The target is a bacterial four-helix bundle protein: MKKASVITEKSYVFALKVVALARAIRKQGEYELASQLIRSGTSIGANVEEAQNGFSRADFIAKIGIALKEAAETRYWLRLLRDSQLSPKDNISQAILDVEELHRILASIVKTSREKPPPQLSILHPQLSAKRLRS

The starting design is a minibinder of 74 residues: MDKDELEEELEEIAEFFKPGLSKSSKTREEFNEAYDEFAEVLKEYGVKKKDDLTPKQQEIYSEIVNLFIQIGFN

Computed backbone of the complex, before any changes:
């Protein structure tokens, strides 16, 4: 069995890439954009971790939602750095692809975790009442 | 304390999430309701954070969360 979920592993690997990118950008003298990239890029995985410690579906959705917003922000910083030519060459393009993948995964989790049961009683009651009728 | 009872409840919930039976008869909305039941079980046993669980219970907890994530991703 897996020790950690796929999103947990992917977001951690991405955070390592972000740290490496930010160090290279700071070495080029760009400190403020590097700091923005580190904060948002490492926050994705941090919020995924917090979601796995949540004890309600609402708390889970809220934490994944924060991670999703951080992924969108991180994509913005990466594109800004690429288009302003303030970043190392090939690594920034791959980081953009990686954060776009994280964003798609996180968005899917949020959407499906919010879905409510259909408003038909017969569909809900037969599926659940089998376990309840064994009282 | 009630650790064996909690472990059994968590194992039953984990079985609900497993794909053998879930694909043919369960909807994503039912998995969301099962996750709500999972949360209620943890609350009933006074679990407020993951560290309140034994290592074996943490493993089952993580399996439930991972399965829930996979269902939401598919």
């Amino acid at each position: 069995m897996k020790k950690a979920s796929v999103i947990t592993e992917k977001s951690y690997v991405f955070a390592l890439k972000v740290v490496a990118l930010a160090r290279a950008i700071r070495k080029q003298g760009e400190y403020e954009l590097a700091s923005q990239l580190i904060r948002s890029g490492t926050s994705i995985g941090a919020n995924v971790e917090e979601a796995q410690n949540g004890f309600s579906r609402a708390d889970f959705i809220a934490k994944i939602g924060i991670a999703l917003k951080e992924a969108a922000e991180t994509r913005y910083w990466l594109r800004l750095l690429r288009d302003s030519q303030l970043s190392p060459k090939d690594n920034i393009s791959q980081a953009i692809l990686d954060v776009e993948e994280l964003h798609r995964i996180l968005a899917s989790i949020v959407k499906t975790s919010r879905e409510k049961p259909p408003p038909q009683l017969s569909i809900l009651h037969p599926q659940l009442s089998a376990k309840r009728l064994r009282s | 304390m009630d650790k064996d009872e909690l472990e059994e409840e968590l194992e039953e919930i984990a079985e609900f999430f497993k794909p053998g039976l879930s694909k043919s008869s369960k909807t994503r909305e039912e998995f969301n309701e099962a996750y709500d039941e999972f949360a209620e079980v943890l609350k009933e046993y006074g679990v407020k954070k993951k560290d309140d669980l034994t290592p074996k219970q943490q493993e089952i907890y993580s399996e439930i969360v991972n399965l829930f994530i996979q269902i939401g991703f598919n």

The site spans the target's N-terminal stretch from K2 to T8, a helix-loop-helix segment from V48 to I64, and a later helix and tail from I105 to L124. It offers hydrophobic side chains, charged groups and backbone available for hydrogen bonds. The binder has three helices and begins with no reliable placement on the target. Below, target residues are marked as such, and all others are the binder's.

Every structure and every effect on binding described here comes from calculation rather than experiment.

## Design 1: A charge reversal

What does E29K, in helix 2, do to the starting design?

Result: Predicted affinity is essentially unchanged. Neither version settles into a dependable position, so there are no contacts to interpret. The starting design remains the current lead.

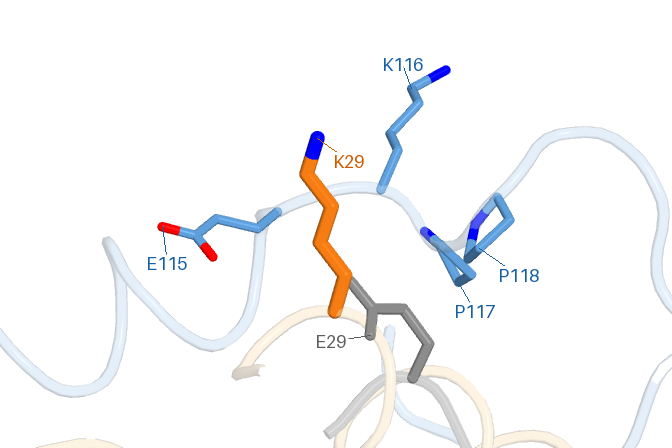
E29K with target E115, K116, P117 and P118, showing the old side chain in gray, the new one in orange and the target's residues in blue. Each close-up shows one of several predicted models, with close polar atoms joined by dashes; the discussion ignores those that don't recur across predictions.

## Design 2: A more negative binder

How does the binder fare with N32E in helix 2 and K49S in the following loop?

Result: The pair is predicted to diminish binding and is dropped. It adds an acid and removes a base, but with the binder's placement uncertain, the cause is unclear.

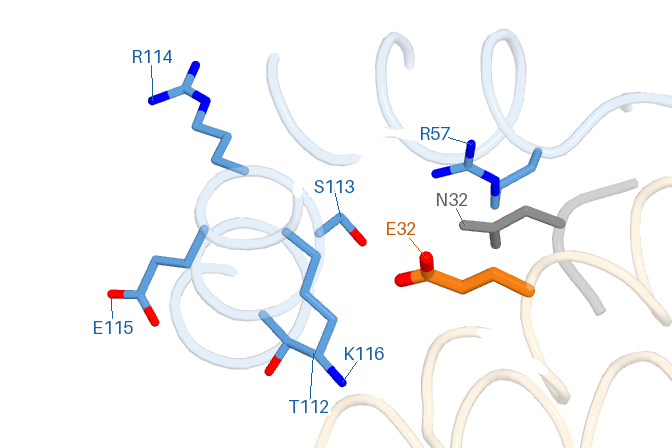
N32E with target R57 and T112 through K116.

## Design 3: Moving a ring

What follows from F16V in helix 1, N32F in helix 2 and K49G in the loop?

Result: Predicted affinity falls, and the current lead stands. Both designs that alter N32 and K49 lose ground, but neither separates those positions, and no trustworthy contacts explain the loss.

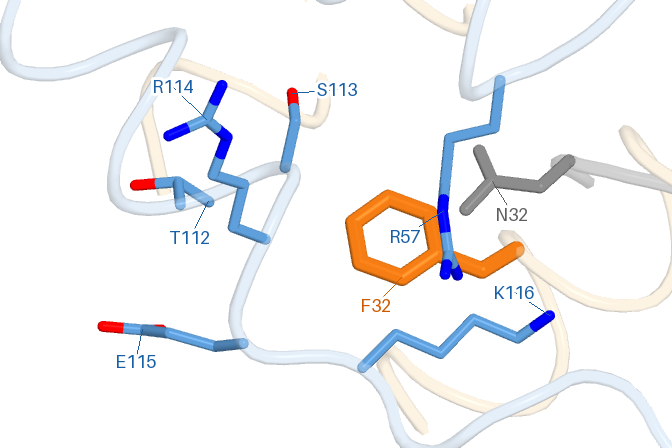
N32F with target R57 and T112 through K116.

## Design 4: One methyl group

Does S62T, in helix 3, make a difference?

Result: The calculation rates the two about equally, so S62 stays. Threonine keeps the hydroxyl and adds a methyl group, and the binder still lacks a well-defined position.

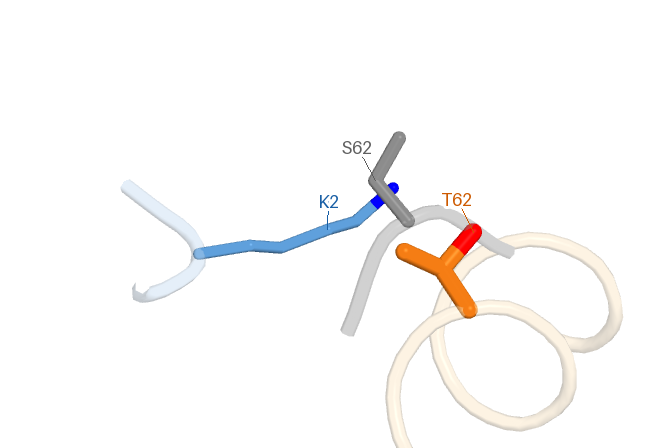
S62T with target K2.

## Design 5: Proline and tyrosine

What happens when helix 2 takes A39P and L42Y?

Result: This design is disfavored by the calculation and set aside. There are no reliable contacts to consult. Proline may disturb the helix because it lacks a backbone NH, but the larger tyrosine could also contribute.

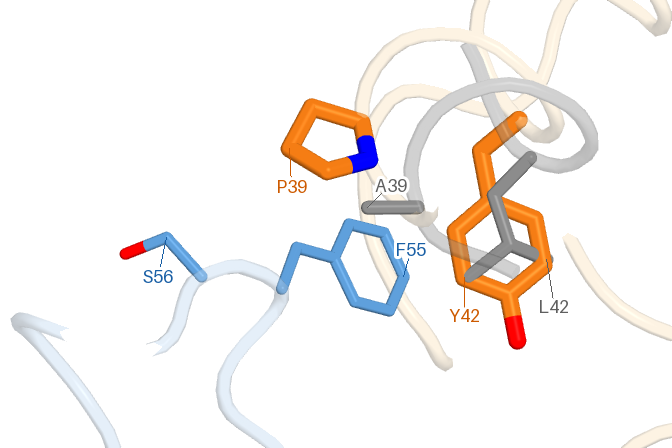
A39P and L42Y with target F55 and S56, the old binder overlaid on the new pose.

## Design 6: Removing opposite charges

What is the effect of R28N and D36G, both in helix 2?

Result: Predicted affinity is lower, and neither substitution is kept. Glycine might loosen the helix, although the modelled complex is too uncertain to show a cause.

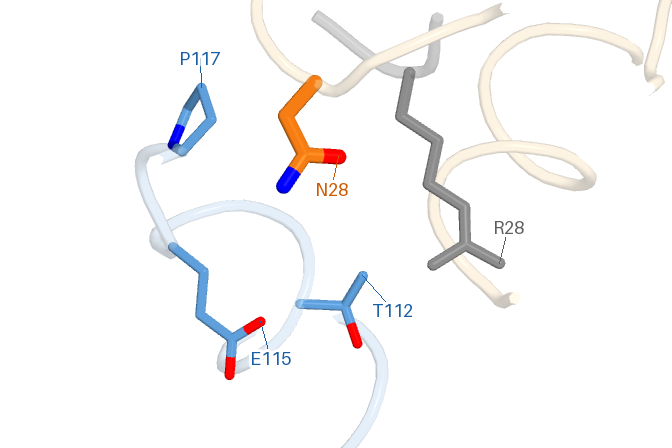
R28N with target T112, E115 and P117.

## Design 7: A smaller ring

How does Y61H, in helix 3, compare with the starting design?

Result: It is predicted to boost binding and becomes the current lead. The binder now takes a well-defined position, with H61 hydrogen-bonding to the backbone of target G54 and resting against target F55. Histidine plausibly suits this loop because its compact ring offers both a flat face and a polar nitrogen, whereas tyrosine holds its polar group much farther out.

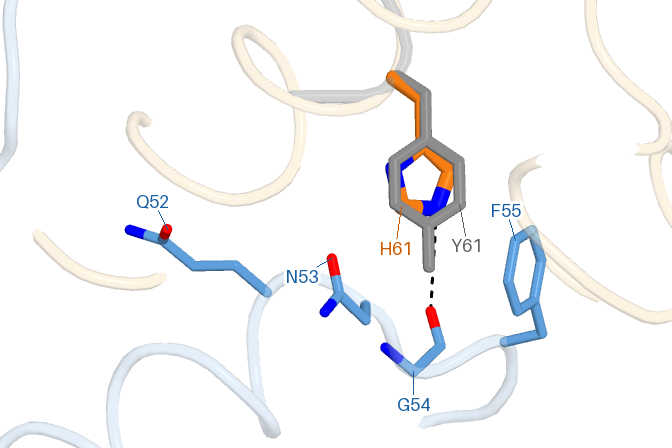
Y61H with target Q52, N53, G54 and F55, the old binder overlaid on the new pose.

## Design 8: Acid to amide

What does D36N, in helix 2, do to the current lead?

Result: Predicted affinity falls sharply, so D36 stays. The aspartate forms a salt bridge with target R57, and with asparagine the binder can no longer be placed reliably. Since the two side chains are nearly the same size, the negative charge is probably what matters.

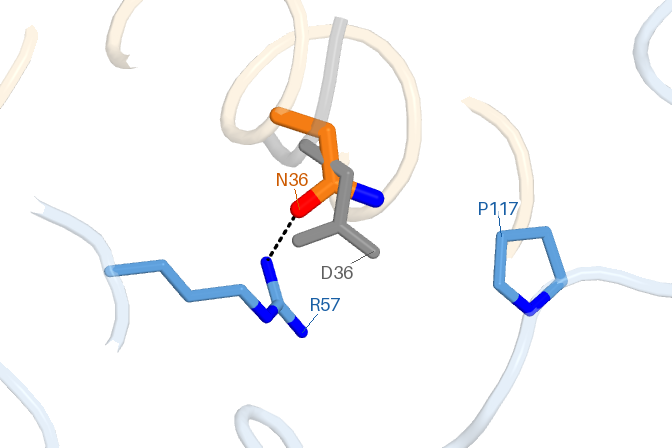
D36N with target R57 and P117.

## Design 9: Two tyrosines

How do D36Y in helix 2 and S62Y in helix 3 fare together?

Result: They are expected to reduce affinity greatly and are discarded. The binder's position becomes uncertain. S62 has no lasting contact to lose, so suspicion falls on removing the salt bridge between D36 and target R57, though added bulk at 62 may also hurt.

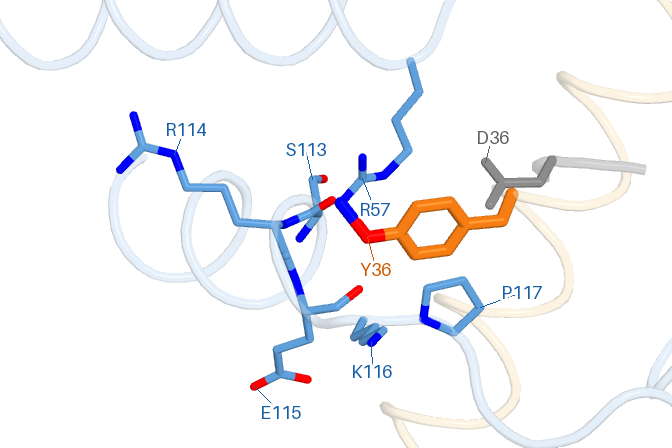
D36Y with target R57 and S113 through P117.

## Design 10: One shorter, one larger

What comes of E5D in helix 1 with A39F in helix 2?

Result: Predicted affinity is lower, and the current lead holds. E5 makes no persistent contact, while A39 just grazes target F55 and S56. The variant has no dependable placement, perhaps because phenylalanine needs more room than this loop allows, but A39F is not tested alone.

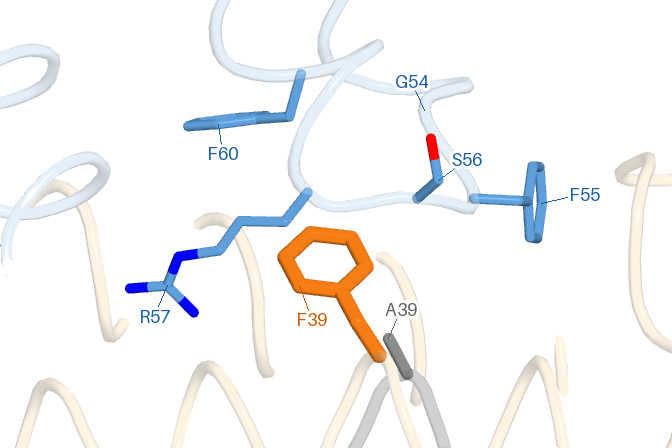
A39F with target G54, F55, S56, R57 and F60.

## Design 11: Neighbors in helix 3

What happens with I69M and Q70E?

Result: Predicted affinity rises sharply, and both substitutions enter the current lead. I69 touches target S5 and F60, and M69 keeps those partners while also reaching target V48 and Q52. A longer, unbranched side chain seems to fill this recess better. E70 preserves the hydrogen bond that Q70 makes to the backbone of target V6 and also lies against target S5 and V6. This design alone cannot divide the credit.

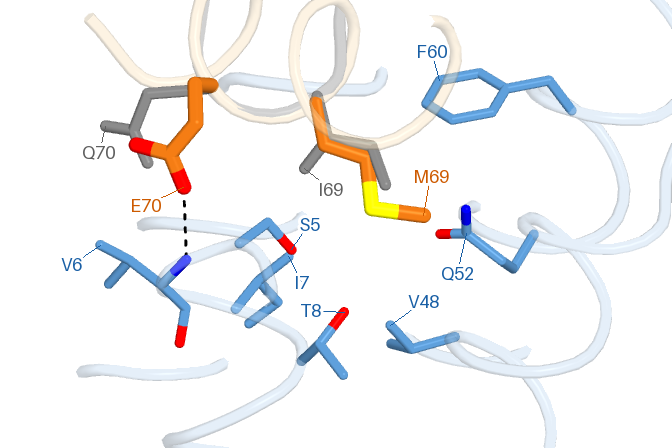
I69M and Q70E with target S5 through T8, V48, Q52 and F60.

## Design 12: Along helix 2

How does the binder respond to E30R, A34P and D36F?

Result: The set is strongly disfavored by the calculation and is not kept. In the current lead, E30 touches target I123, A34 touches target L124, and D36 pairs with target R57. The variant has no clear position. Losing the salt bridge is a likely cause, possibly compounded by the mid-helix proline or the charge reversal.

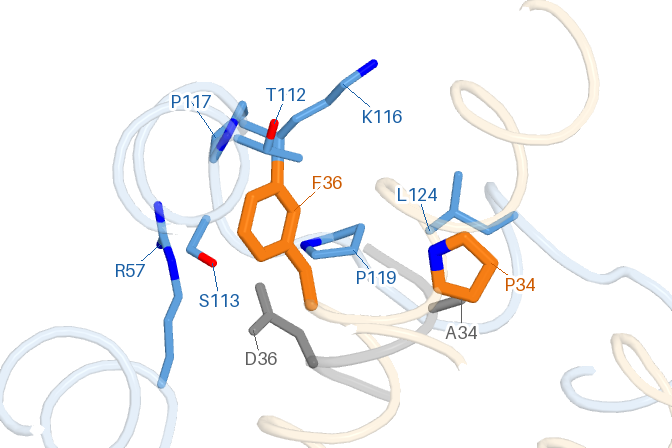
D36F and A34P with target R57, T112, S113, K116, P117, P119 and L124.

## Design 13: Charge and size

What does E29K do now, paired with F73A at the end of helix 3?

Result: The pair is expected to enhance affinity and is carried forward. E29 lies along target E115, K116 and P117, bringing two acids close together. K29 meets target E115 and P118, presumably relieving that repulsion. F73 contacts target I105 and I109, and A73 keeps only the latter.

Either substitution could account for the gain. E29K alone is neutral in design 1, perhaps because that binder has no settled interface.

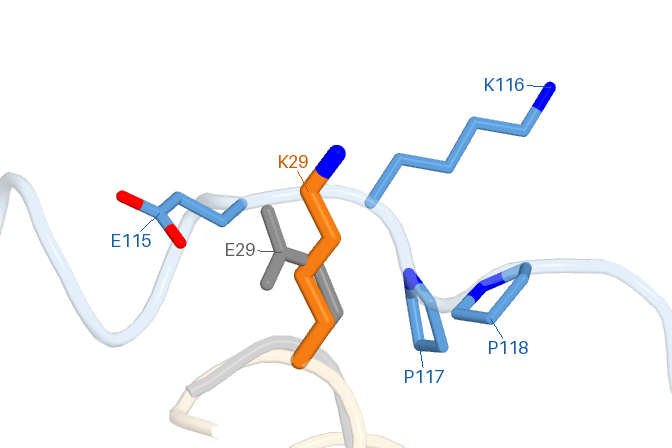
E29K with target E115, K116, P117 and P118.

## Design 14: Relocating an acid

What follows from D36Y in helix 2 and M69E in helix 3?

Result: Predicted affinity is far lower, and both are rejected. The binder loses its defined placement. Tyrosine cannot replace the salt bridge to target R57, and glutamate would put a charge where M69 nestles among target S5, V48, A51, Q52 and F60. Burying a charge is usually costly, so both substitutions may contribute.

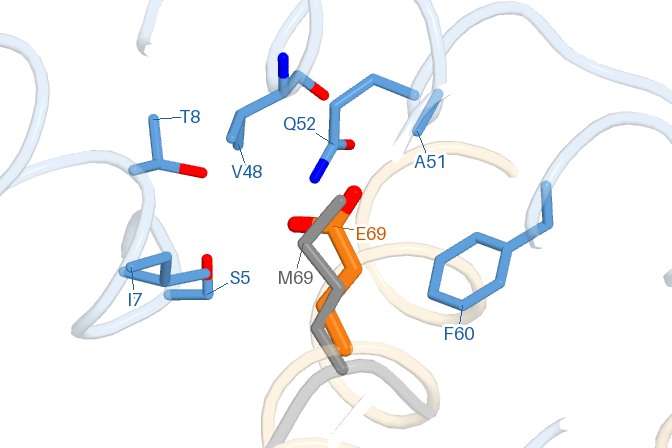
M69E with target S5, I7, T8, V48, A51, Q52 and F60, the variant overlaid on the earlier design's pose.

## Design 15: Two fewer glutamates

What is the effect of E9K in helix 1 and E33A in helix 2?

Result: Predicted affinity is higher, making this the current lead. Position 9 trades a salt bridge with target R132 for contact with target L124. E33 touches target P117 and I123, whereas A33 meets target L121.

Other contacts appear too: E12 with target L124, E30 with target L121, and A34 with target I123. The target's hydrophobic tail seems to settle more snugly, perhaps because alanine makes room, though neither substitution is isolated.

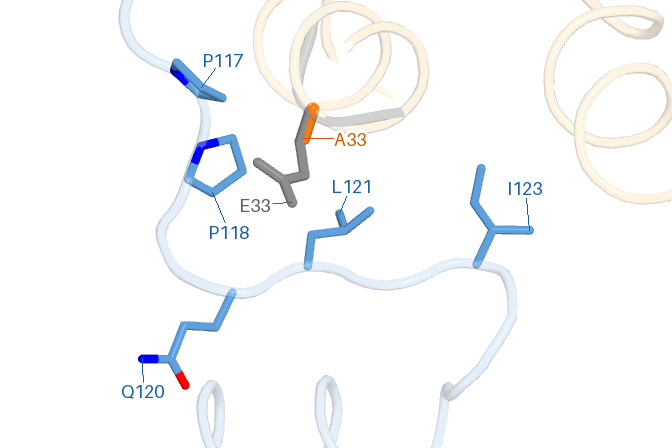
E33A with target P117, P118, Q120, L121 and I123.

## Design 16: Around the first loop

How do F16Y in helix 1, S25N in the loop and R28M in helix 2 fare?

Result: The trio is favored by the calculation and joins the current lead. The contacts do not explain why: position 16 still touches target I123, position 28 still touches target T112, and position 25 has no regular partner before or after.

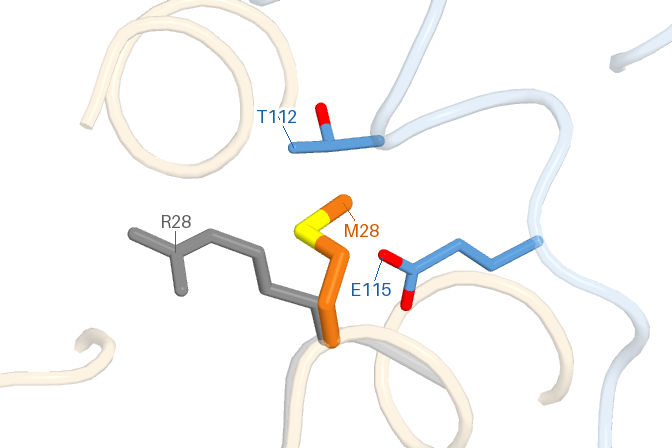
R28M with target T112 and E115.

## Design 17: Rings in helix 3

What happens when N66Y is combined with F68L?

Result: The pair is predicted to diminish binding severely and is dropped. N66 hydrogen-bonds to the backbone of target K3 and touches target A4, while Y66 lies along target K3, A4 and S5 without that bond. F68 spans target R57, F60 and S113, of which L68 reaches only F60. The missing hydrogen bond, the loss of a ring bridging two target helices, or both may be responsible.

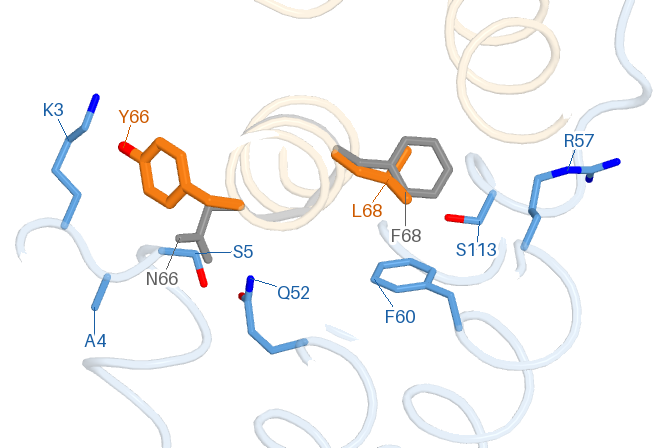
N66Y and F68L with target K3, A4, S5, Q52, R57, F60 and S113.

## Design 18: Replacing alanines

What comes of A33E and A39G in helix 2, with A73F in helix 3?

Result: Predicted affinity falls, so the alanines stay. E33 gives up target L121 for target P117 and Q120, hydrogen-bonding to the latter. G39 loses target S56 and only brushes target F55, while F73 meets target I105 instead of I109.

K9 and E12 also lose target L124, and E30 loses target L121. This undoes much of the tail packing from design 15, which may outweigh the new hydrogen bond, though all three substitutions could play a part.

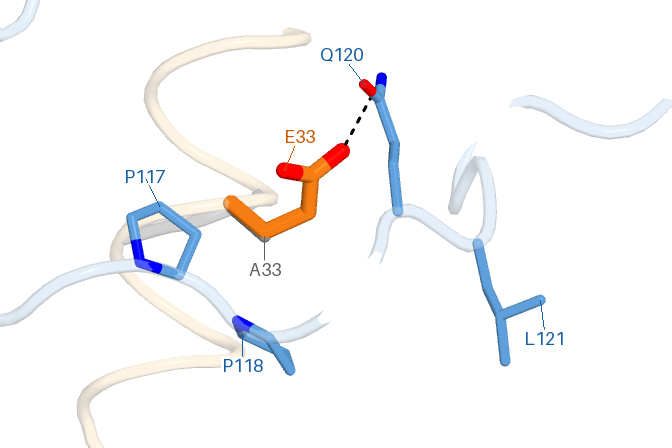
A33E with target P117, P118, Q120 and L121.

## Design 19: Two glutamines

Do E12Q in helix 1 and E70Q in helix 3 make a difference?

Result: Predicted affinity stays about level, and the current lead is retained. Q12 still touches target L124. Q70 loses contact with target S5 but still touches target V6 and hydrogen-bonds to its backbone. Neither charge appears essential, which hints that I69M supplies most of the gain in design 11.

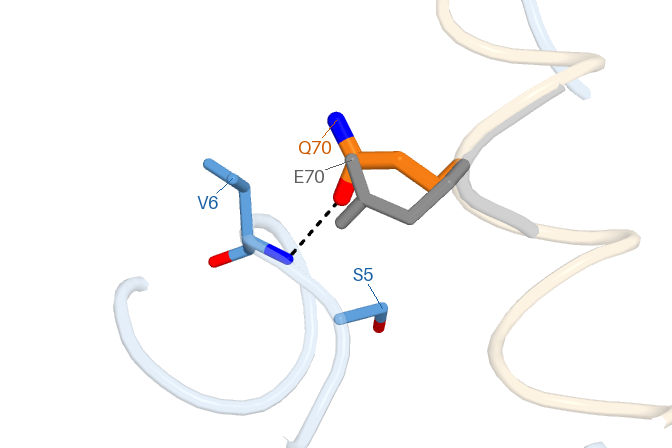
E70Q with target S5 and V6.

## What the target wants

Design 16 is the best overall, with predicted affinity far above that of the start: MDKDELEEKLEEIAEYFKPGLSKSNKTMKEFNAAYDEFAEVLKEYGVKKKDDLTPKQQEIHSEIVNLFMEIGAN

It carries E9K, F16Y, S25N, R28M, E29K, E33A, Y61H, I69M, Q70E and F73A.

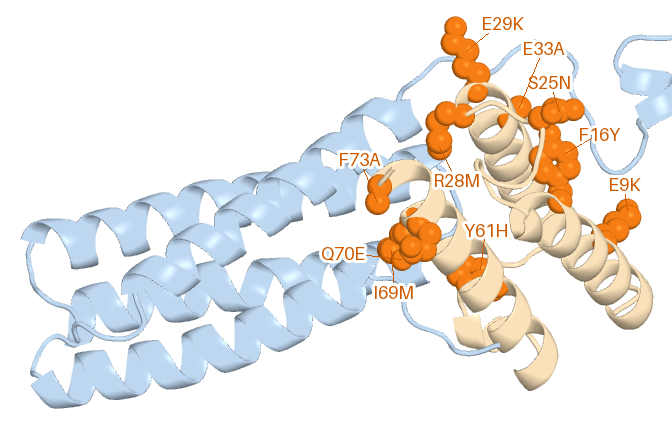
The final complex, with the target in pale blue, the binder in pale orange and the side chains that differ from the start as orange spheres.

The predictions most clearly favor two features, each tested by a single substitution: histidine at 61, meeting target F55 and the backbone of target G54, and a negative charge at 36, paired with target R57.

Evidence from combined substitutions favors a long, flexible hydrophobic side chain at 69, in the recess lined by target I7, V48, A51 and F60. It also supports keeping an aromatic ring at 68, between target R57, F60 and S113, and hydrogen-bonding groups at 66 and 70 for the target's N-terminal backbone. Either an acid or an amide appears to serve at 70. N32, which hydrogen-bonds to the backbone of target T112 and E115 in the final model, also seems worth preserving.

Along the tail, the predictions favor close packing against target L121, I123 and L124, with small residues at 33 and 34. I13 and E37 also hold this stretch in the model, though neither is varied. Designs with alanine at 39 and 73 and lysine at 29 are preferred as well.

The calculations argue against removing the charge at 36 and, less directly, against a charge at 69, an acid beside target E115, and proline or glycine within helix 2. Polar contacts need judging one at a time: every design that gives up the salt bridge to target R57 has far lower predicted affinity, yet the bridge to target R132 is lost in a design predicted to bind better.